# Side-chain swaps in a minibinder against a blue copper domain protein

The target was a blue (type 1) copper domain-containing protein from a Bacteroidota bacterium.

Target sequence: MMKYFSHLILLSATAALLLTTGCGDGIKTVDKIVIRPVGNTLKFETEEFTVRAGHTITAIMDNTATNPALLHNVVMCNPKSNINQLGLAAVKAGEENGYIPDDERIKFVLPLAKPGKKTKIQFVAPPPGDYPFFCSYPGHFGLMKGVMHSVE

Starting binder sequence: SNYRYYEKEDDDDDEPVYYYRRRPFKPGRYTRRALRMMIEQLREMIEEGADDEDILEFAAQILEMRDEIRRQ

Folding the sequences together gives this model.
Amino acid sequence: MMKYFSHLILLSATAALLLTTGCGDGIKTVDKIVIRPVGNTLKFETEEFTVRAGHTITAIMDNTATNPALLHNVVMCNPKSNINQLGLAAVKAGEENGYIPDDERIKFVLPLAKPGKKTKIQFVAPPPGDYPFFCSYPGHFGLMKGVMHSVE
Amino acid sequence: SNYRYYEKEDDDDDEPVYYYRRRPFKPGRYTRRALRMMIEQLREMIEEGADDEDILEFAAQILEMRDEIRRQ
């Protein structure tokens, strides 16, 4: 009787181990990301996330703000880019250019979403590195920032 | 790899899908409205307890923007 009870416990432990080893290299990555403001604040709900280089990523700007003045986009740029410099350039580019500067450091853009609206893009995750992102709407880039980590 | 801004608007109930592609760029200008928005952001940084170095850096950017508006 006790012999068979011990085998049952081992099976349960093996199942638990299999669940934990099913996470690959232990790095949590996504192929889909939803980026939201925290209410009517100038803060992203998600300030960092990780993707696998070469994977196709679906990214959504889900503007859940209710204040009609709070439009949001997401501008992602090359590692070590100066966000303040790019943010000021975006303000100069203005509404006609969607607040996107003409700069080769810009990698992808989720277009402006009005409060209660969404915008969505797909892109191939860039080579390994840390890619800053920010909202380039005037007055937002100082506080609305994050980083996309791309890994092997 | 170079990413380009793509824009596609979808009127269906499905979520719109946009691809990044570079549009023809038209050089812009700072506006007084944008300057006021930047000043309001500085107030929020102060209220949220940003350190003095960050506040001073941002204020310097506002002053540079104001000076450029004068030259436009």

All structures and outcomes described here came from computational prediction, and none was measured.

## Step 1. Y30F/E48R

The binder's loop residue Y30 lay against target L88, V91 and K92, while E48, in its first helix, only grazed target L143. The predicted effect of swapping both was positive, and this design became the baseline. F30 kept the same partners, suggesting that the hydroxyl was dispensable. R48 and binder E44 settled against L143, and binder Q61 gained a hydrogen bond to the backbone of target N84. Neither swap could be credited alone.

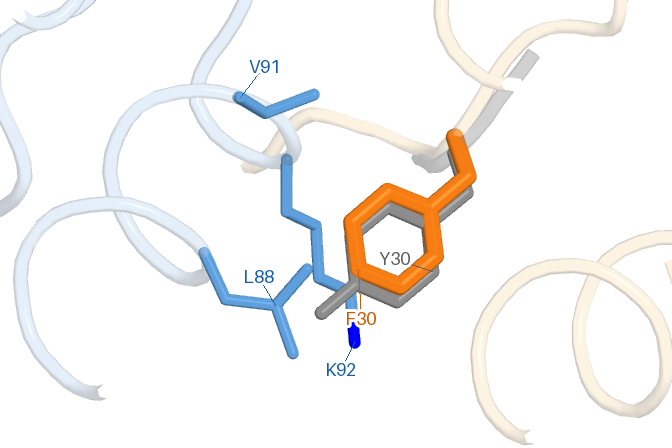
Y30F, with the old side chain in gray, the new one in orange and target L88, V91 and K92 in blue. Here and below, any dashes link polar atoms that lie close in one sampled model; the text follows the consensus of the predictions, so the two can differ.

## Step 2. F25Y

F25, in a binder loop, rested on target A93, N97 and D102. Tyrosine came out level in the prediction and was not kept. It added a contact with target P101, while binder Y3 lost one with target I100. The site apparently accepted a hydroxyl without rewarding it.

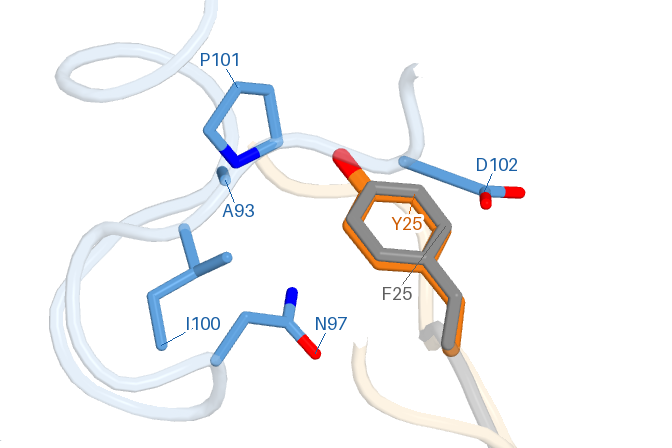
F25Y beside target A93, N97, I100, P101 and D102.

## Step 3. Q61L

In the binder's second helix, Q61 touched target N84 and L88 and hydrogen-bonded to the N84 backbone. Leucine was computed to be favorable and entered the baseline. L61 retained both neighbors and also reached target F141, although the hydrogen bond disappeared, as did the contact of binder E57 with N84. A nonpolar side chain between a leucine and an aromatic ring probably offered more than the amide had.

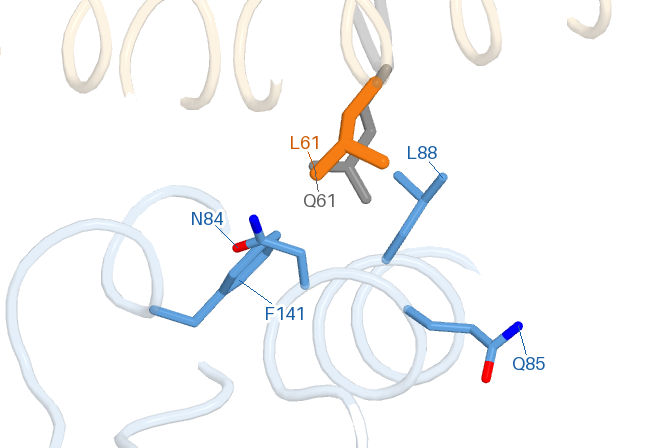
Q61L with target N84, Q85, L88 and F141.

## Step 4. A34W/E44V

Both swaps fell in the binder's first helix, where A34 lightly brushed target V91 and P138 and E44 leaned on target L143. The pair came out far behind in the prediction and was discarded. W34 pressed against target V91, Y99 and P138, but V44 hardly reached L143. Binder M37 lost target Y137 and P138, and R48 lost a hydrogen bond to the target L42 backbone, whereas binder E57 and E68 gained contact with target N84 and K92, respectively. The bulky indole may have displaced the helix, though its effect could not be separated from that of the valine.

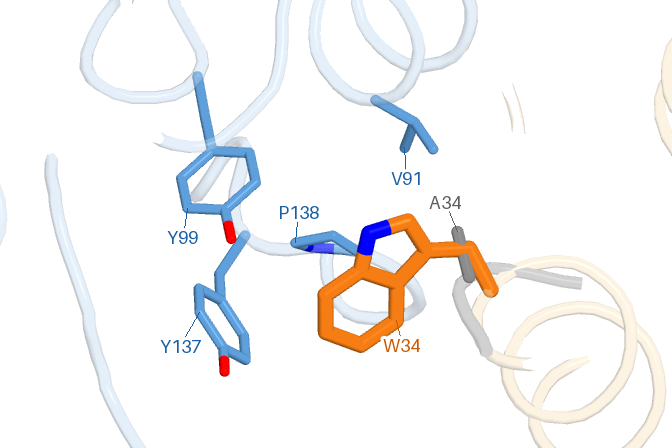
A34W among target V91, Y99, Y137 and P138.

## Step 5. E64M

E64, in the binder's second helix, made only marginal contact with target L88. The swap was computed to be neutral, so the baseline stood. Methionine engaged L88 no better, which probably left its hydrophobicity unused. Binder R48 lost its bond to the target L42 backbone but also moved clear of the like charge of target K43.

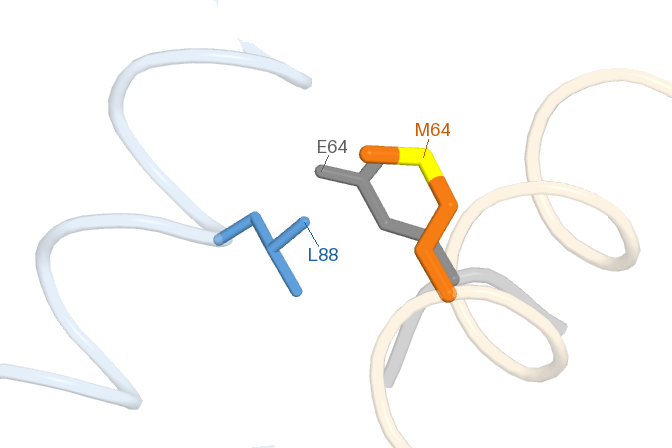
E64M next to target L88.

## Step 6. D12L

The binder's loop residue D12 just reached target K117. With leucine there, the prediction was essentially unchanged, and aspartate stayed. L12 found no lasting partner, suggesting that it had no nonpolar surface to cover. The bond from binder R48 to target L42 was again lost without evident cost.

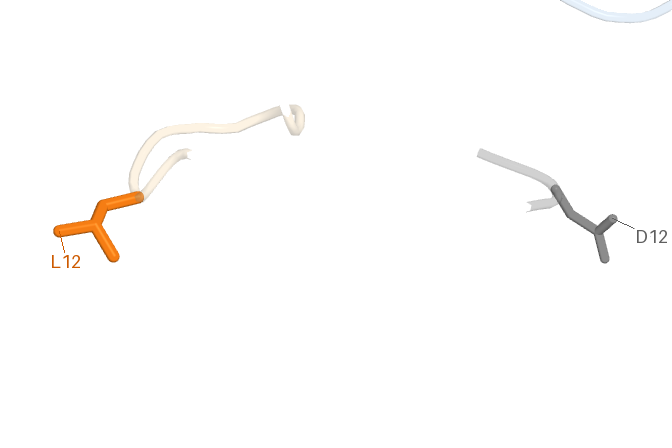
D12L, with the old binder superimposed on the new pose.

## Step 7. K26R/E64D

Binder loop residue K26 formed a salt bridge with target E96 and a backbone hydrogen bond to target N97; E64 skimmed target L88. These charge-preserving swaps had no appreciable predicted effect and were set aside. R26 reproduced the interactions of lysine, and the shorter D64 gave up a contact that had probably mattered little.

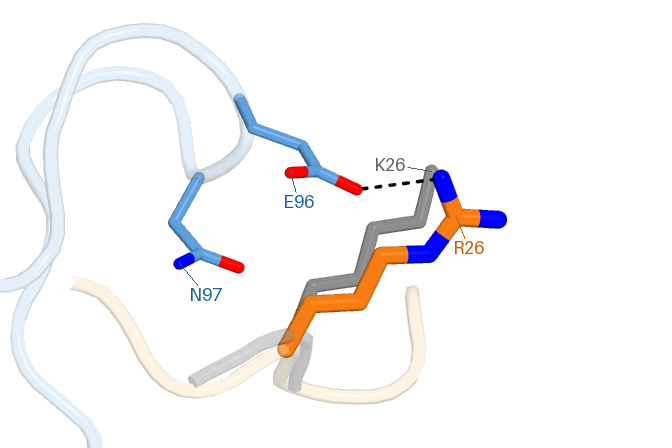
K26R with target E96 and N97.

## Step 8. K8D

K8 sat in a binder loop with no persistent target contact. Reversing its charge left the design level with the baseline in the prediction, and the swap was dropped. D8 was equally unengaged, the likely reason that the sign of the charge made little difference.

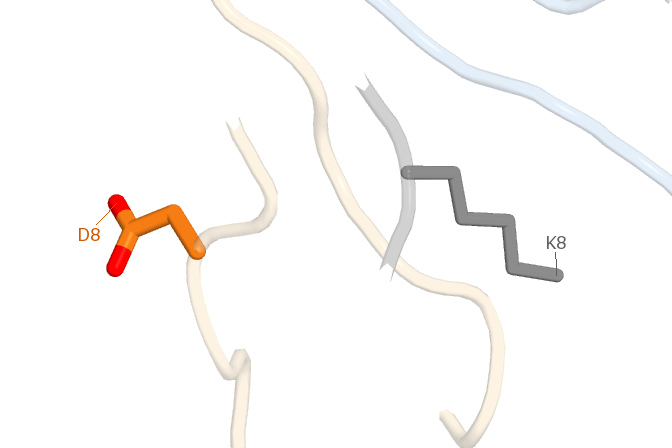
K8D, with the old binder overlaid on the new pose.

## Step 9. Y18N/K26Y

Of these binder loop residues, Y18 lay on target Q122, and K26 paired with target E96 while bonding to N97 through the backbone. The combination was computed to be neutral and was not adopted. The pose shifted: N18 met target V124, and Y26 lay against E96 and N97, keeping the backbone bond without the salt bridge. Binder Y20 gained target V109, and binder R22 formed a salt bridge with target D102, which may have offset the loss.

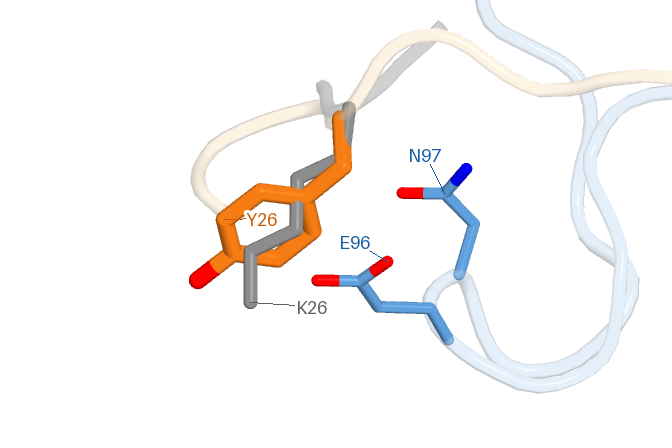
K26Y alongside target E96 and N97.

## Step 10. Q41E

Q41, in the binder's first helix, touched G139 and L143 in a target loop. Glutamate came out ahead in the prediction and was carried forward. E41 contacted target G139, H140, G142 and L143 and hydrogen-bonded to the backbone of H140, G142 and L143, while binder A34 closed on target P138. Both oxygens of a carboxylate accept hydrogen bonds, so glutamate probably suited a cluster of backbone NH groups better than the similarly sized glutamine did.

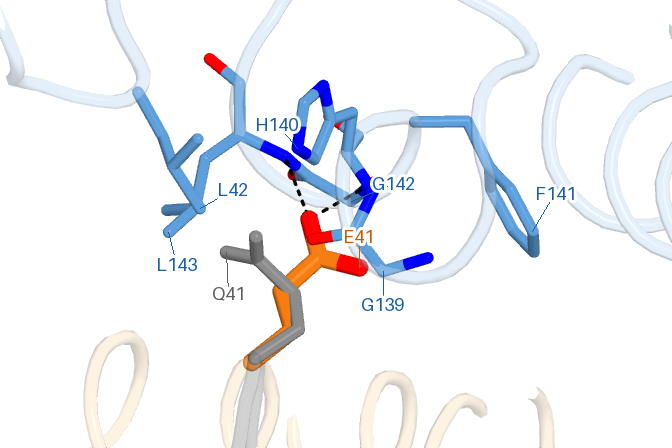
Q41E with target L42 and the stretch from G139 to L143.

## Step 11. E15D

In the baseline, the binder's loop residue E15 had no stable partner on the target. Shortening it made no real difference to the prediction, and glutamate remained. D15 made only glancing contact with target K120, presumably too little for their opposite charges to matter.

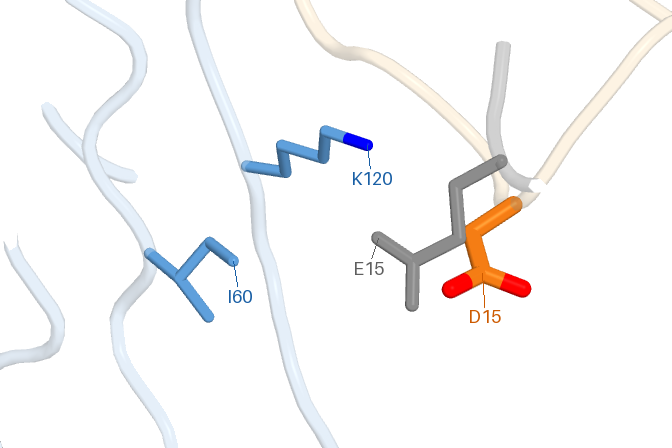
E15D with target I60 and K120.

## Step 12. M37Y

M37, in the binder's first helix, covered target Y137 and P138. The predicted effect of tyrosine was neutral, leaving the baseline as it was. Y37 held only P138, which suggested that the Y137 contact was not essential.

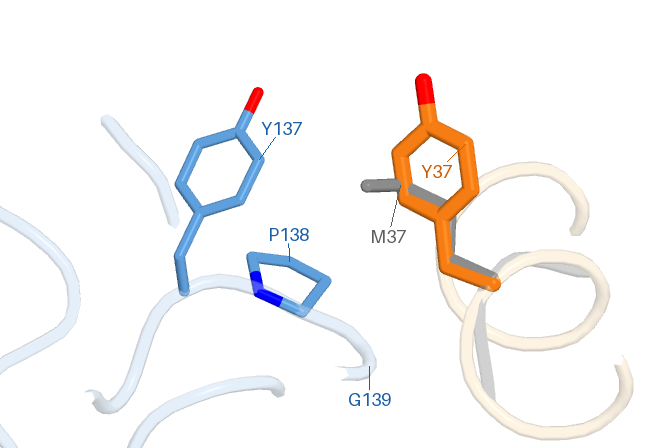
M37Y beside target Y137, P138 and G139.

## Step 13. F58Y

From the binder's second helix, F58 bore on target F141 and G142. Tyrosine came out neither ahead nor behind in the prediction and was not retained. Its contacts were the same, so the ring common to both residues probably did the work.

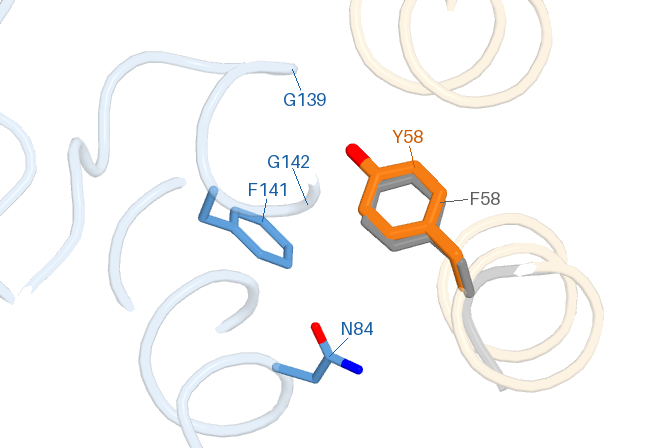
F58Y among target N84, G139, F141 and G142.

## Step 14. F25Y/A50S

Binder F25 now lay against target A93, N97, P101 and D102, whereas A50, in another binder loop, had no regular contact. The pair was computed to be neutral, and neither swap was kept. Y25 lost P101, and S50 just brushed target L143. Since tyrosine had gained P101 in step 2, that contact appeared to be incidental.

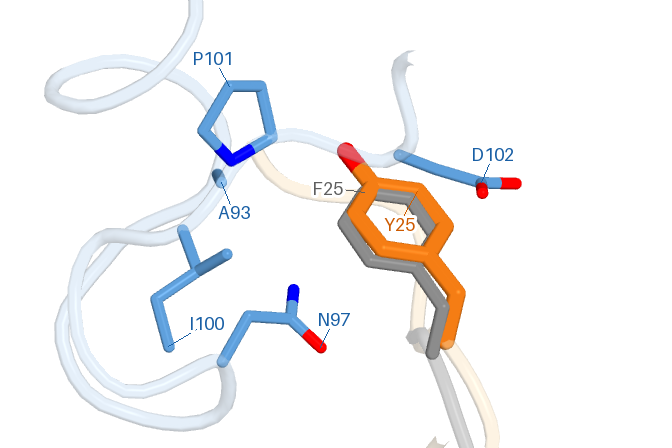
F25Y with target A93, N97, I100, P101 and D102.

## Step 15. I55V

I55, in the binder's second helix, made no sustained contact with the target. The prediction hardly moved with valine, and the baseline held. V55 also stayed out of the interface, so the missing carbon presumably had little bearing on it.

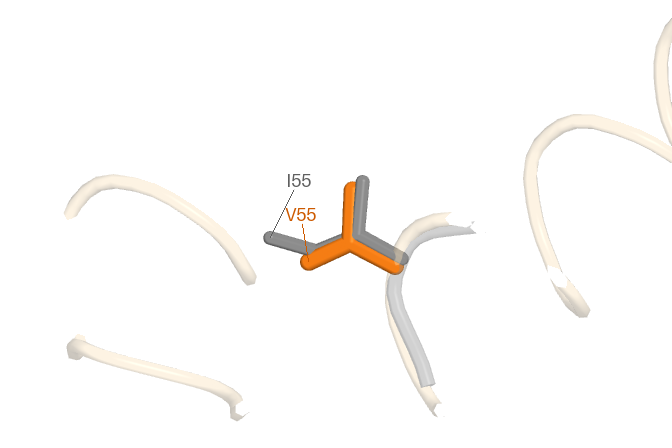
I55V in the binder.

## Step 16. E57N

E57, also in the binder's second helix, hydrogen-bonded to target N84 in this baseline. Asparagine finished level in the prediction and was passed over. The shorter N57 scarcely reached N84, and binder Y5 lost target P111, implying that neither interaction was decisive.

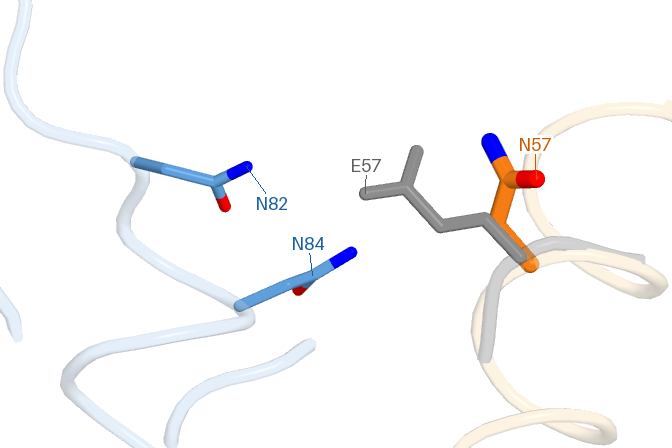
E57N near target N82 and N84.

## Step 17. R33L/E41F

In the binder's first helix, R33 grazed target Y137, and E41 bonded to the backbone of target H140, G142 and L143. The predicted effect was strongly negative, and both swaps were rejected. L33 had no lasting contact. F41 touched target L42, G139, H140, G142 and L143, but its ring could not replace the hydrogen bonds. Binder A34 and E44 lost target P138 and L143, respectively, and R48 lost its bond to L42. Removing the carboxylate was the likeliest cause, although R33L may have contributed.

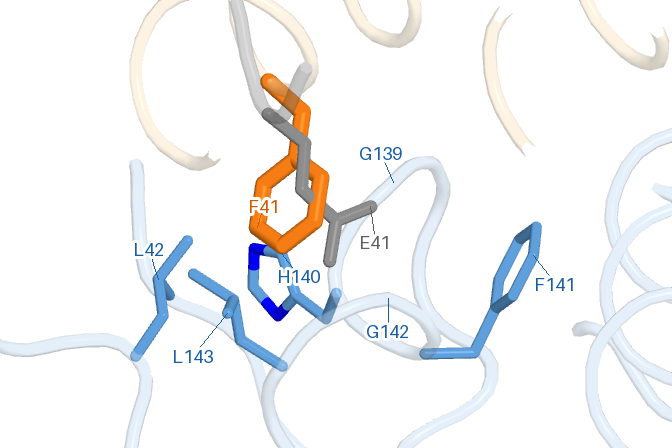
E41F with target L42 and G139 through L143.

## Step 18. M37K

This swap placed a charge at binder M37, the helical residue resting on target Y137 and P138. It was computed to be neither favorable nor unfavorable, and methionine stayed. Like tyrosine before it, K37 kept only P138, perhaps through the aliphatic part of its side chain.

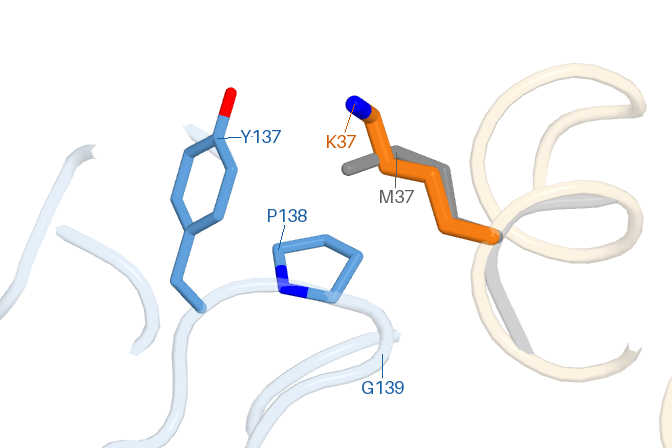
M37K next to target Y137, P138 and G139.

## Step 19. V17T/E41F

The binder's loop residue V17 touched target Q122, while E41 engaged the backbone of target H140, G142 and L143. The pair came out behind in the prediction and was not kept. T17 contacted and hydrogen-bonded to target K120, F41 lay against target L42, G139 and H140 without hydrogen bonds, and binder F58 gained G139. Binder A34, E44 and R48 suffered the same losses as in step 17. The recurrence pointed to E41F as the common liability, though it was never tested alone.

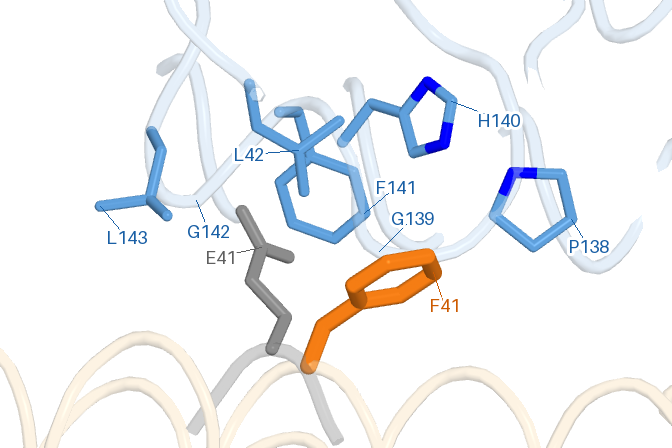
E41F with target L42 and P138 through L143.

## The resulting design and what the target favored

The best design carried Y30F/Q41E/E48R/Q61L. It came out far ahead of the starting binder in the prediction, and its interface was modelled with confidence.

Final binder sequence: SNYRYYEKEDDDDDEPVYYYRRRPFKPGRFTRRALRMMIEELREMIERGADDEDILEFAALILEMRDEIRRQ

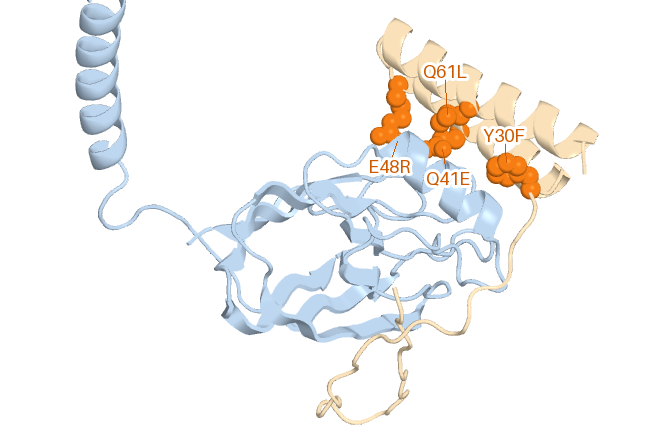
The final complex, with the target in pale blue, the binder in pale orange and the side chains that differ from the start as orange spheres.

The predictions favored a binder that met two adjoining features of the target with different chemistry. The backbone of the target loop from H140 to L143 was best served by a hydrogen-bond acceptor, glutamate at binder position 41. The nonpolar surface of target L88 and F141 preferred leucine to glutamine at position 61. Each preference was established by a single swap, whereas F30, on target L88, V91 and K92, and R48, on target L143, were favorable only as a tested pair.

Around this center, binder positions 25 and 58 accepted either phenylalanine or tyrosine, and position 37 accepted methionine, tyrosine or lysine, all of which reached target P138. Position 26 kept its backbone bond to target N97 with every side chain tried. Binder M38, M45 and M65 supplied nonpolar contacts with target F141, L143 and L88, respectively, but were never varied. Swaps at the peripheral positions 8, 12, 15, 55 and 64 brought no predicted gain.

The predictions disfavored designs that replaced the carboxylate at position 41 with phenylalanine, or that combined a bulky tryptophan at 34 with a short valine at 44. They favored keeping the first helix close against the target loop, with a small residue at 34, glutamate at 41 and hydrophobic side chains alongside to cover target L88 and F141.